# Shaping a minibinder against a Clp R domain protein

The starting design is a 93-residue minibinder that lays its second, third and fourth helices against a helical face and neighboring loops of its target, a Clp R domain-containing protein from an Armatimonadota bacterium.

Target sequence: MMWTKFTRRARRAVFFTQEEASRMGQNDVGPEHLLLGLMREQDTAASYVLRQIRIAPQEIRAAVEKASTPDDPRAGRDAQLKLEAKRAIDLAYDETLHLGQSVINTGHILLGILREGGIAAQVLQRNGVALDSARTALRKFDSEGNSEE

Starting design: MFKERALELIERYEKRVKSGDKKIKKKYLKVLYNLSKYTQDSKDKEFKEEIKDKAGDFAVDNPEIFFQLKIIDNEEELIEAIKNGKAIDIDED

Predicted complex (target, then binder):
Amino acid sequence: MMWTKFTRRARRAVFFTQEEASRMGQNDVGPEHLLLGLMREQDTAASYVLRQIRIAPQEIRAAVEKASTPDDPRAGRDAQLKLEAKRAIDLAYDETLHLGQSVINTGHILLGILREGGIAAQVLQRNGVALDSARTALRKFDSEGNSEE
Amino acid sequence: MFKERALELIERYEKRVKSGDKKIKKKYLKVLYNLSKYTQDSKDKEFKEEIKDKAGDFAVDNPEIFFQLKIIDNEEELIEAIKNGKAIDIDED
């Protein structure tokens, strides 16, 4: 239902999550894979936020990969979207409500990941991306008349 | 031409996925993954972007299918079939 209210760039980021989970040897999609999917797209609200905080997407990717361990590669298990990832997306939607917006962009997903508070959020915080700073940067993205496709 | 054949295949799947058949949706997702991987280094920017857009749209519109897909394998046979103009029966299997 809320999945129909994404920018095209956010939709692309979601598509990449499965490839990211597979490359990390992980069976299910978590917030860390959402984060890596965001890093696959340039010229987005999320990339603007990272630039304002002066962190390169490649640093985030390296940190996520370092902080993660492969799952048991047992065959026959279907992939699933983890509850943590669903929660991050719900929190991304909540950020749009606070801003009087209705379409989730990559910046909102980044804030949702930070609010969810799991390993992806911990990596972001360790690398200087705090929730309040990210919110301020996203508000600046909007106030400058930027939009995400 | 690979581009023309790939886009025709996508159109055939798009018409069939409207029925809601999960088997066809899963096949289409595999096609989108393989085309996205194959075209990621394409110099035809418009073609590459169109594949990514269709893949993103499908993933978000069908989260129950998208997130249940196992580790994605390369299907070299699919790519070769498109390259060589082999008929692809999307209802087969």

The binder's S36, A55, A59 and F66 gather around target F15, while its V60 and F67 cover a hydrophobic patch that includes target W3, V14, V29 and L81. Alongside, the binder's acidic E49, D53, D57 and D61 form salt bridges with a cluster of target arginines, R8, R11 and R12.

All structures here are computed models, and all outcomes are predicted from them rather than measured. Each design is built on the best one so far, called the template, and compared with it.

## The arginine cluster and the hydrophobic patch

Binding with D53→S is predicted to worsen. The aspartate pairs with target R8 and R12, and the serine variant cannot be placed reliably on the target. A short, neutral side chain probably gives up an attraction that helps position helix 3. The template keeps D53.

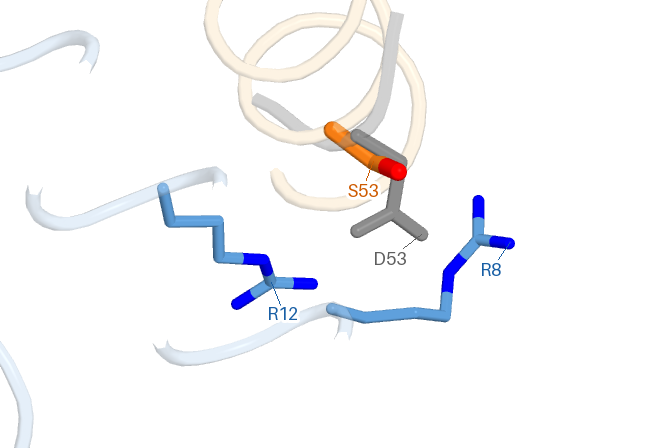
D53→S overlaid on the template's pose, with the old side chain in gray, the new one in orange and target R8 and R12 in blue. Only one of the repeated predictions is pictured each time, with dashes for its possible hydrogen bonds; the discussion ignores those that don't recur across predictions.

P63→Y in the binder leaves predicted binding as it is. The proline has no steady partner, whereas the tyrosine reaches target W3, and in the shifted pose binder Q40 hydrogen-bonds to target E20 and R40. These additions bring no net benefit, and the edit is set aside.

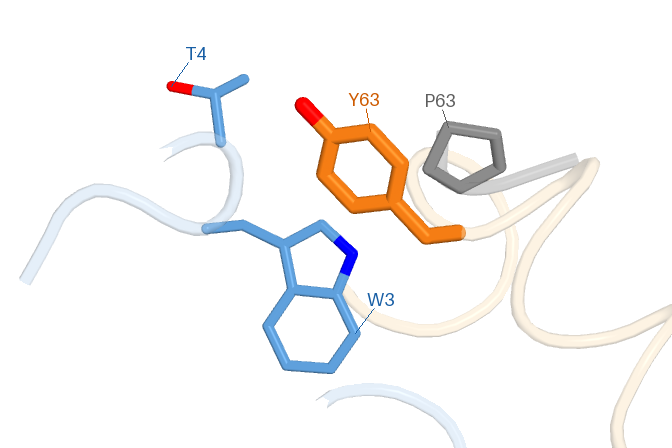
P63→Y beside target W3 and T4, with the template overlaid on the new pose.

For D61→N + F67→Y + I72→H, the likely result is worse binding. Binder N61 loses the salt bridge to target R11, and Y67 keeps its hold on target Q80 and L81 but leaves W3 and V29. A new hydrogen bond from H72 to target S22 apparently does not compensate. No single edit can be blamed, and none is kept.

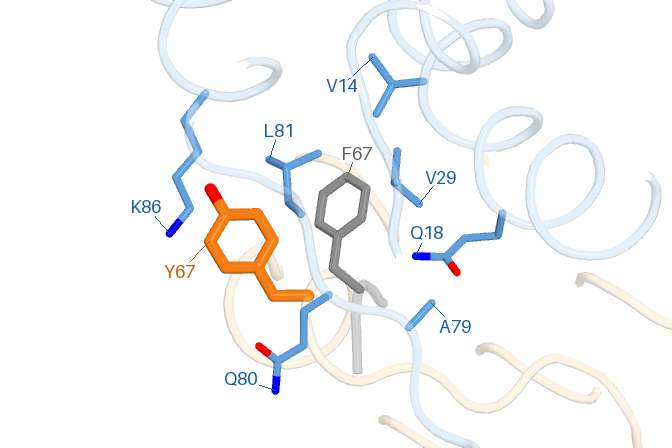
F67→Y among target V14, Q18, V29, Q80 and L81.

## The loop after helix 4

The L69→F edit seems to help in the model. Leucine only grazes target Q18 and A79, and phenylalanine only grazes Q18, so the contacts do not explain the gain. F69 enters the template.

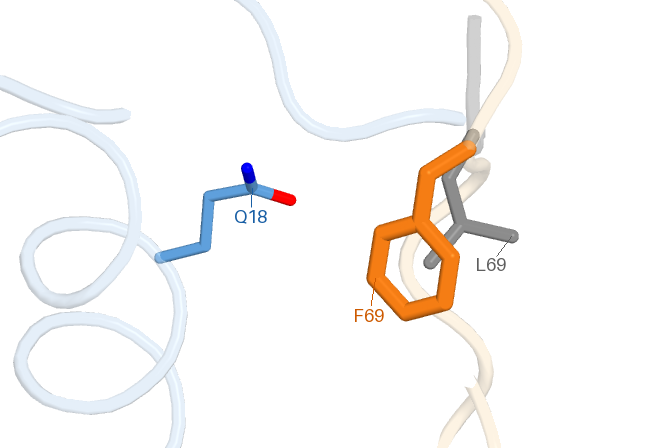
L69→F near target Q18, with the template overlaid on the new pose.

With I71→P, predicted binding improves relative to the template. The isoleucine rests against target Q18, while the proline meets target A79. Proline restricts the backbone and may steady this loop in a useful shape. The edit is carried forward.

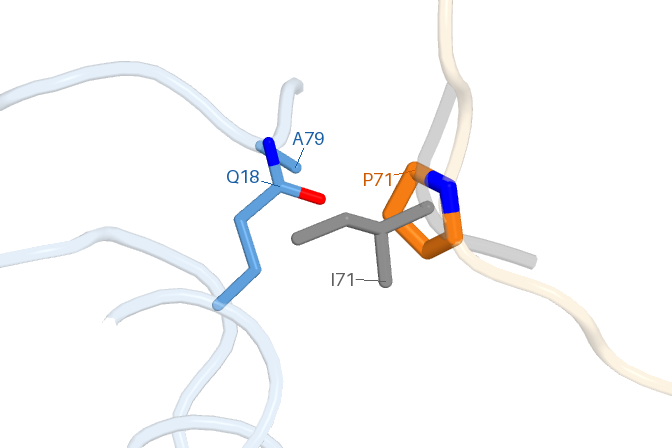
I71→P with target Q18 and A79.

## Around the target's central helix

The S36→I + A59→F + F67→I design should bind far less tightly than the template. In the current pose, binder S36 hydrogen-bonds to target E19 and R40; isoleucine cannot, and touches target F15 instead. The bulky F59 spreads onto target W3 and V14, while I67 loses W3. The pose shifts, and binder K37 leaves target E19, S22 and R23. Added hydrophobic contact seems a poor exchange for these losses, and all three edits are dropped.

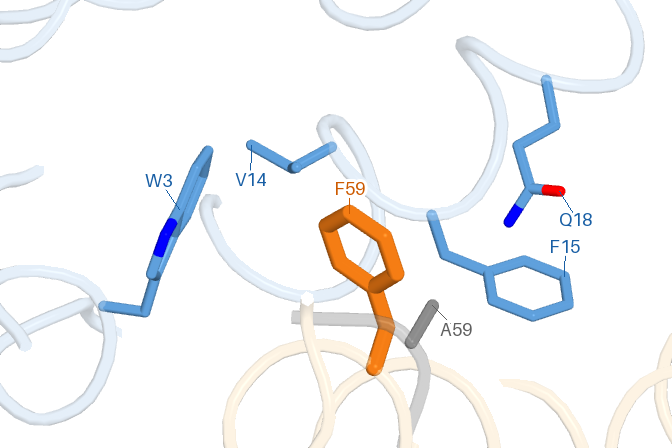
A59→F with target W3, V14, F15 and Q18, the template overlaid on the new pose.

Binding with S36→H is predicted to worsen sharply. Histidine retains the hydrogen bonds to target E19 and R40 and reaches F16, but binder K37 loses target S22 and R23, and binder Q40 also loses R23. In this setting the larger ring may disturb the seating of helix 2. The template is unchanged.

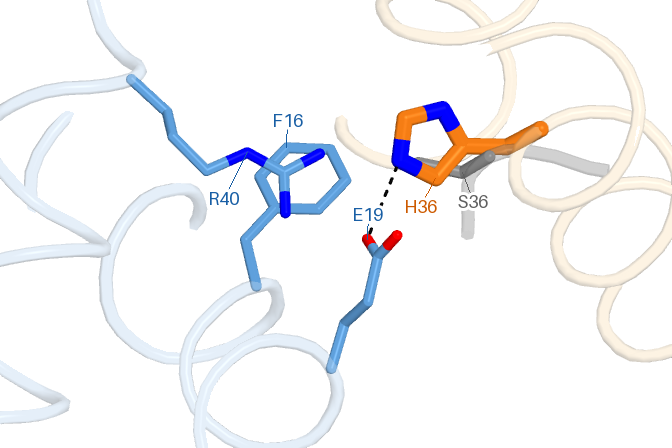
S36→H with target F16, E19 and R40.

F67→Y in the binder leaves modelled binding about where it was. Either ring lies against target W3, suggesting that the hydroxyl matters little in this pose. Binder K70 gains contact with target D78 to no clear effect, and F67 stays.

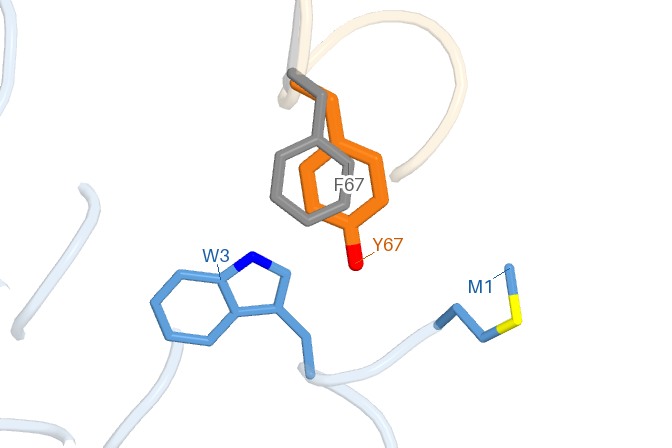
F67→Y beside target M1 and W3.

## The rim and the supporting loops

For K43→A, the prediction is much better binding. Neither residue at this loop position makes steady contact with the target, yet the pose shifts. Binder S36 trades its hydrogen bond to target E19 for contact with F15, and binder E49 gains a salt bridge and a backbone hydrogen bond to target R12. The effect appears indirect: removing a positive charge may ease the approach to an arginine-rich surface, or alter the loop's shape. A43 joins the template.

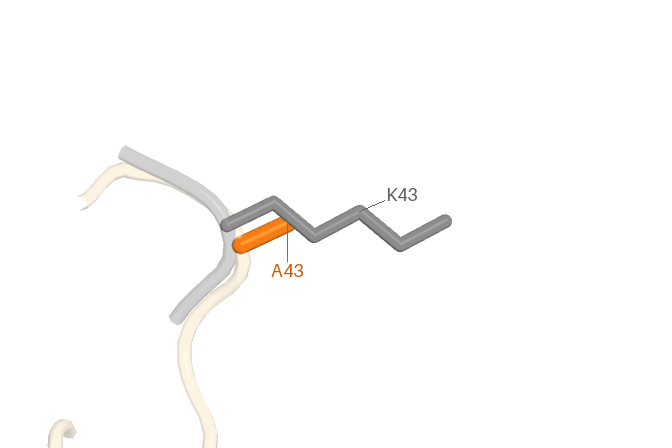
K43→A, with the template overlaid on the new pose and no target residue close enough to draw.

On this template, P63→Y seems to hurt predicted binding badly. The proline now sits against target W3, whereas the tyrosine merely brushes target K86. Binder F67 also loses its backbone hydrogen bond to target Q18, and binder Q68 loses target D78. An edit that was neutral earlier may be costly here because it displaces an existing contact. It is not kept.

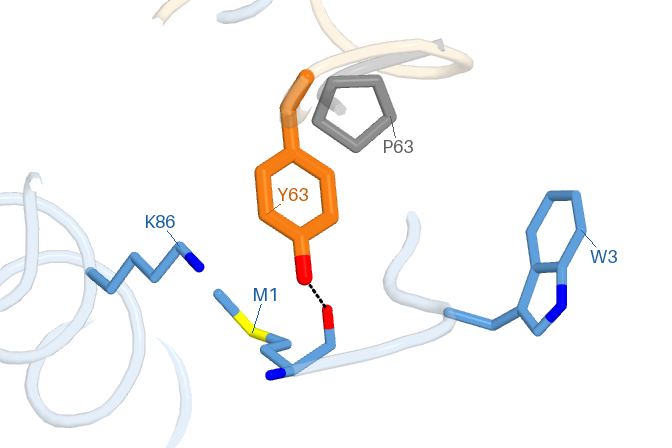
P63→Y with target M1, W3 and K86.

With L29→F, computed binding deteriorates greatly. The leucine has no steady target contact, and the phenylalanine reaches target Q18. However, binder Q68 loses hydrogen bonds to target D78 and A79, and binder K70 leaves target S22. The ring may unsettle the neighboring loop contacts, and L29 stays.

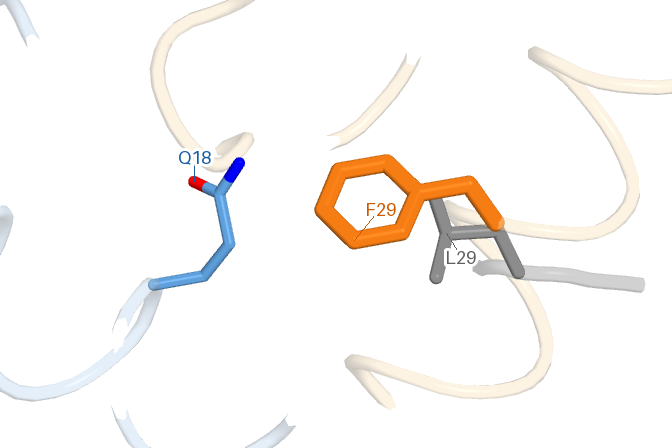
L29→F beside target Q18.

The S36→H design, made on the current template, should bind far less tightly. Serine lies against target F15, and with histidine no dependable arrangement of the complex emerges. Crowding in this particular setting is possible, but there are no new contacts to confirm it. The edit is discarded.

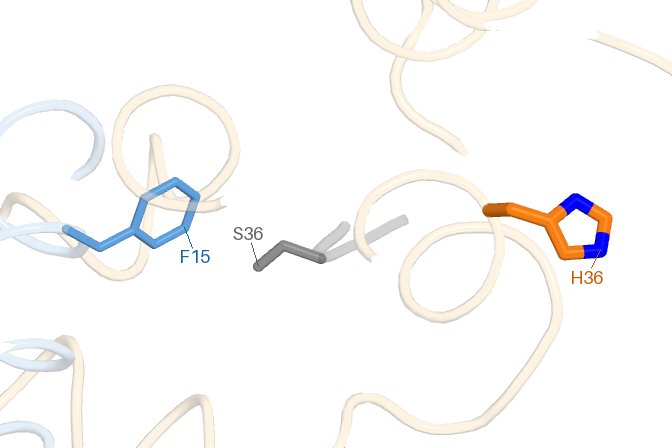
S36→H overlaid on the template's pose near target F15.

Binding with E75→A is predicted to worsen greatly. Neither residue holds a steady contact with the target, but binder K70 and P71 both lose target S22. The glutamate may support the loop that presents them, and it is retained.

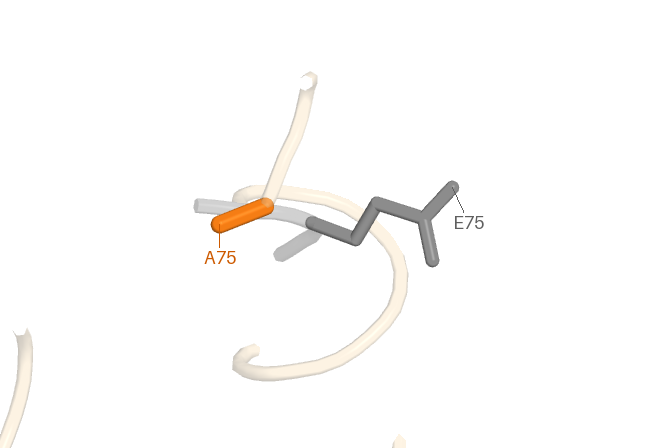
E75→A, with no target residue within drawing range.

A87→G in the binder greatly weakens predicted binding. This position also lacks a target partner before and after, yet binder Q68 loses its hydrogen bonds to target D78 and A79, and K70 leaves target S22. Glycine's flexibility may loosen the fold behind the interface. The template keeps A87.

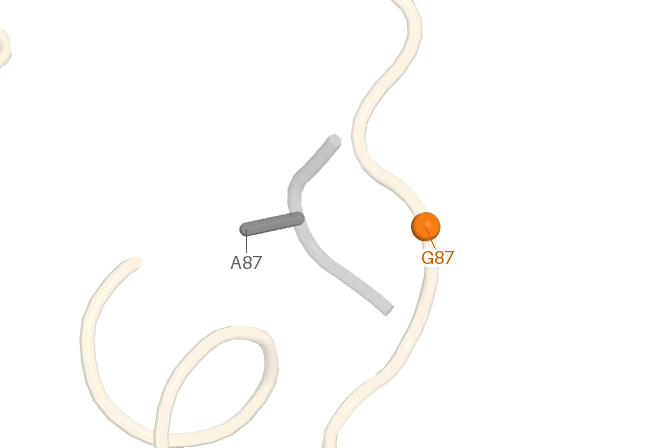
A87→G, with the template overlaid on the new pose and no target residue near enough to show.

## Helix 3 and its neighbors

For Y13→L + K52→V + P63→Y, the prediction is little change in binding. Binder position 13 stays off the interface, and position 63 touches target W3 either way. Valine preserves the lysine's contact with target R12 and F16, while removing both a like charge near R12 and a salt bridge to target E41. Gains and losses may cancel, and the template stands.

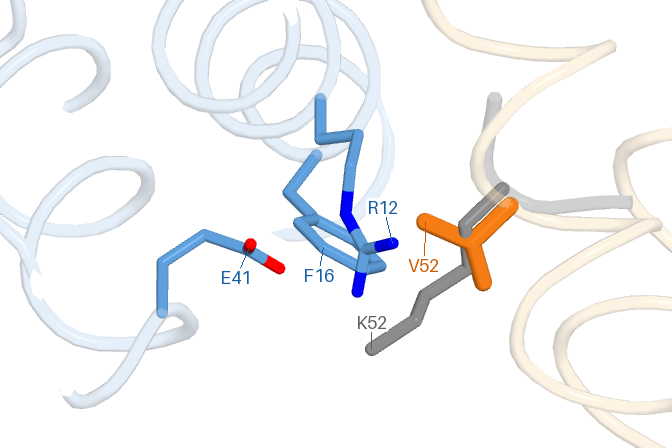
K52→V with target R12, F16 and E41.

The combination S36→H + K52→V + P63→Y seems to help predicted binding. Binder H36 keeps contact with target F15 and adds a hydrogen bond to E19. V52 again removes the positive charge beside target R12, and Y63 lies against target M1 as well as W3. Since S36→H and P63→Y are each very harmful alone on this template, the edits probably depend on one another. All three are carried forward.

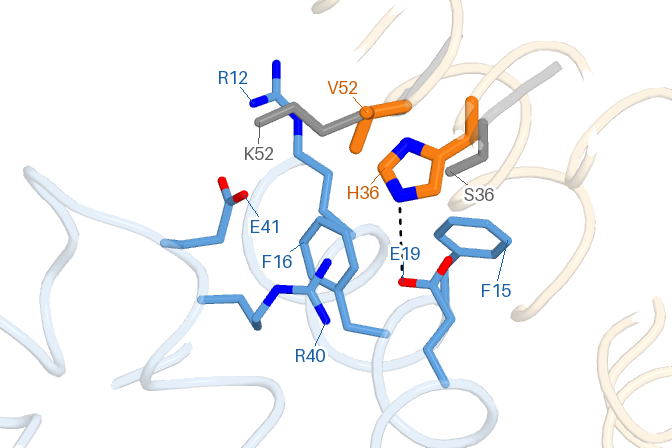
K52→V and S36→H with target R12, F15, F16, E19, R40 and E41.

With D61→E, predicted binding is essentially unchanged. Both acids form a salt bridge with target R11, which suggests that this site tolerates extra length when the charge is preserved. D61 stays.

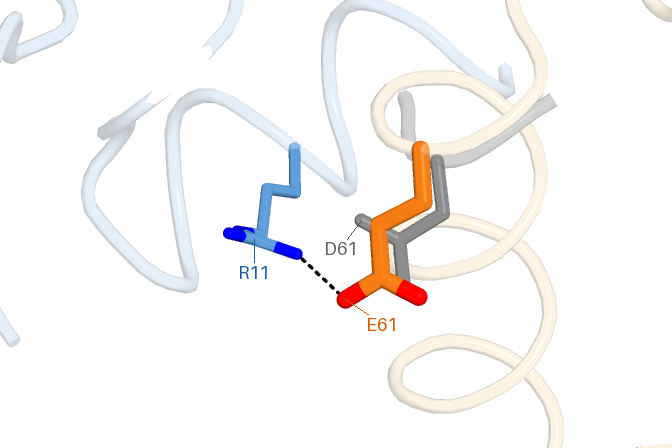
D61→E beside target R11.

The A55→Q + D57→Y + A59→L design should bind far less tightly than the template. Binder A55 fits against target F15, A59 against V14 and F15, and D57 pairs with target R11. The variant has no trustworthy placement. Larger side chains plausibly crowd the helix contact just as a salt bridge is removed, though the effects cannot be separated. None of these edits is kept.

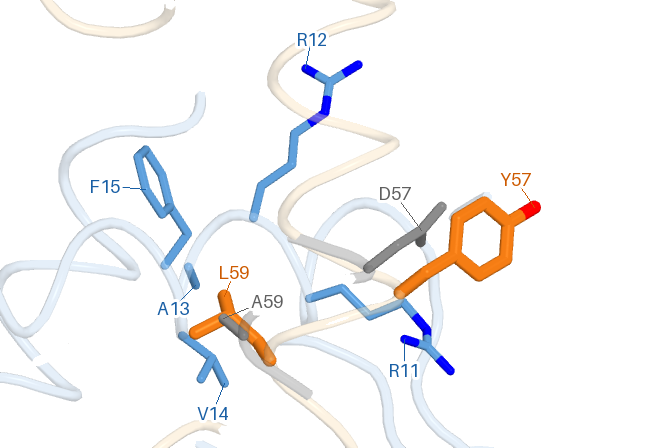
A59→L and D57→Y overlaid on the template's pose along target R11 through F15.

## The interface as a whole

The best design carries S36→H + K43→A + K52→V + P63→Y + L69→F + I71→P. It is predicted to bind far better than the starting design, and its interface is modelled with confidence.

Final design: MFKERALELIERYEKRVKSGDKKIKKKYLKVLYNLHKYTQDSADKEFKEEIVDKAGDFAVDNYEIFFQFKPIDNEEELIEAIKNGKAIDIDED

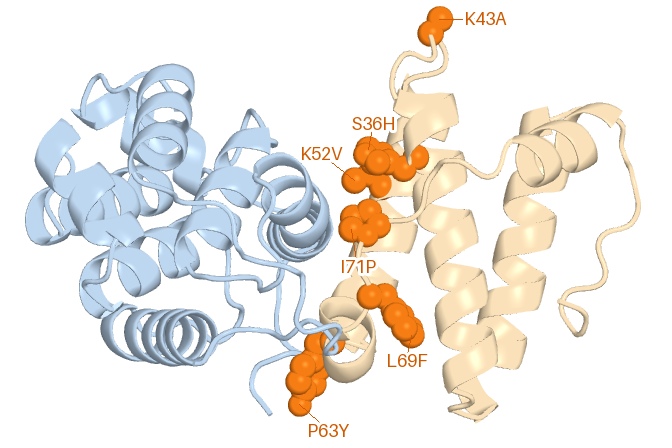
The final complex, with the target in pale blue, the binder in pale orange and side chains that differ from the start as orange spheres.

The predictions favor a close hydrophobic fit bordered by acids. Small binder residues A55 and A59 leave room for target F15, which the binder's Y33, H36 and F66 also surround. Binder V60 and the aromatic Y63 and F67 cover the patch around target W3. Acids at binder positions 49 and 53 meet target R12, and those at 57 and 61 meet R11, with either aspartate or glutamate serving at 61. The binder loop containing F69, K70 and P71 holds the region of target Q18, S22 and N27.

The models also favor alanine over lysine at binder position 43, and H36, V52 and Y63 as a set. They argue against removing the arginine-facing acids, enlarging positions 55 and 59 (tested only alongside other edits), placing phenylalanine at 29 or introducing H36 alone. Binder E75 and A87 are best left in place, even though neither has a steady contact with the target.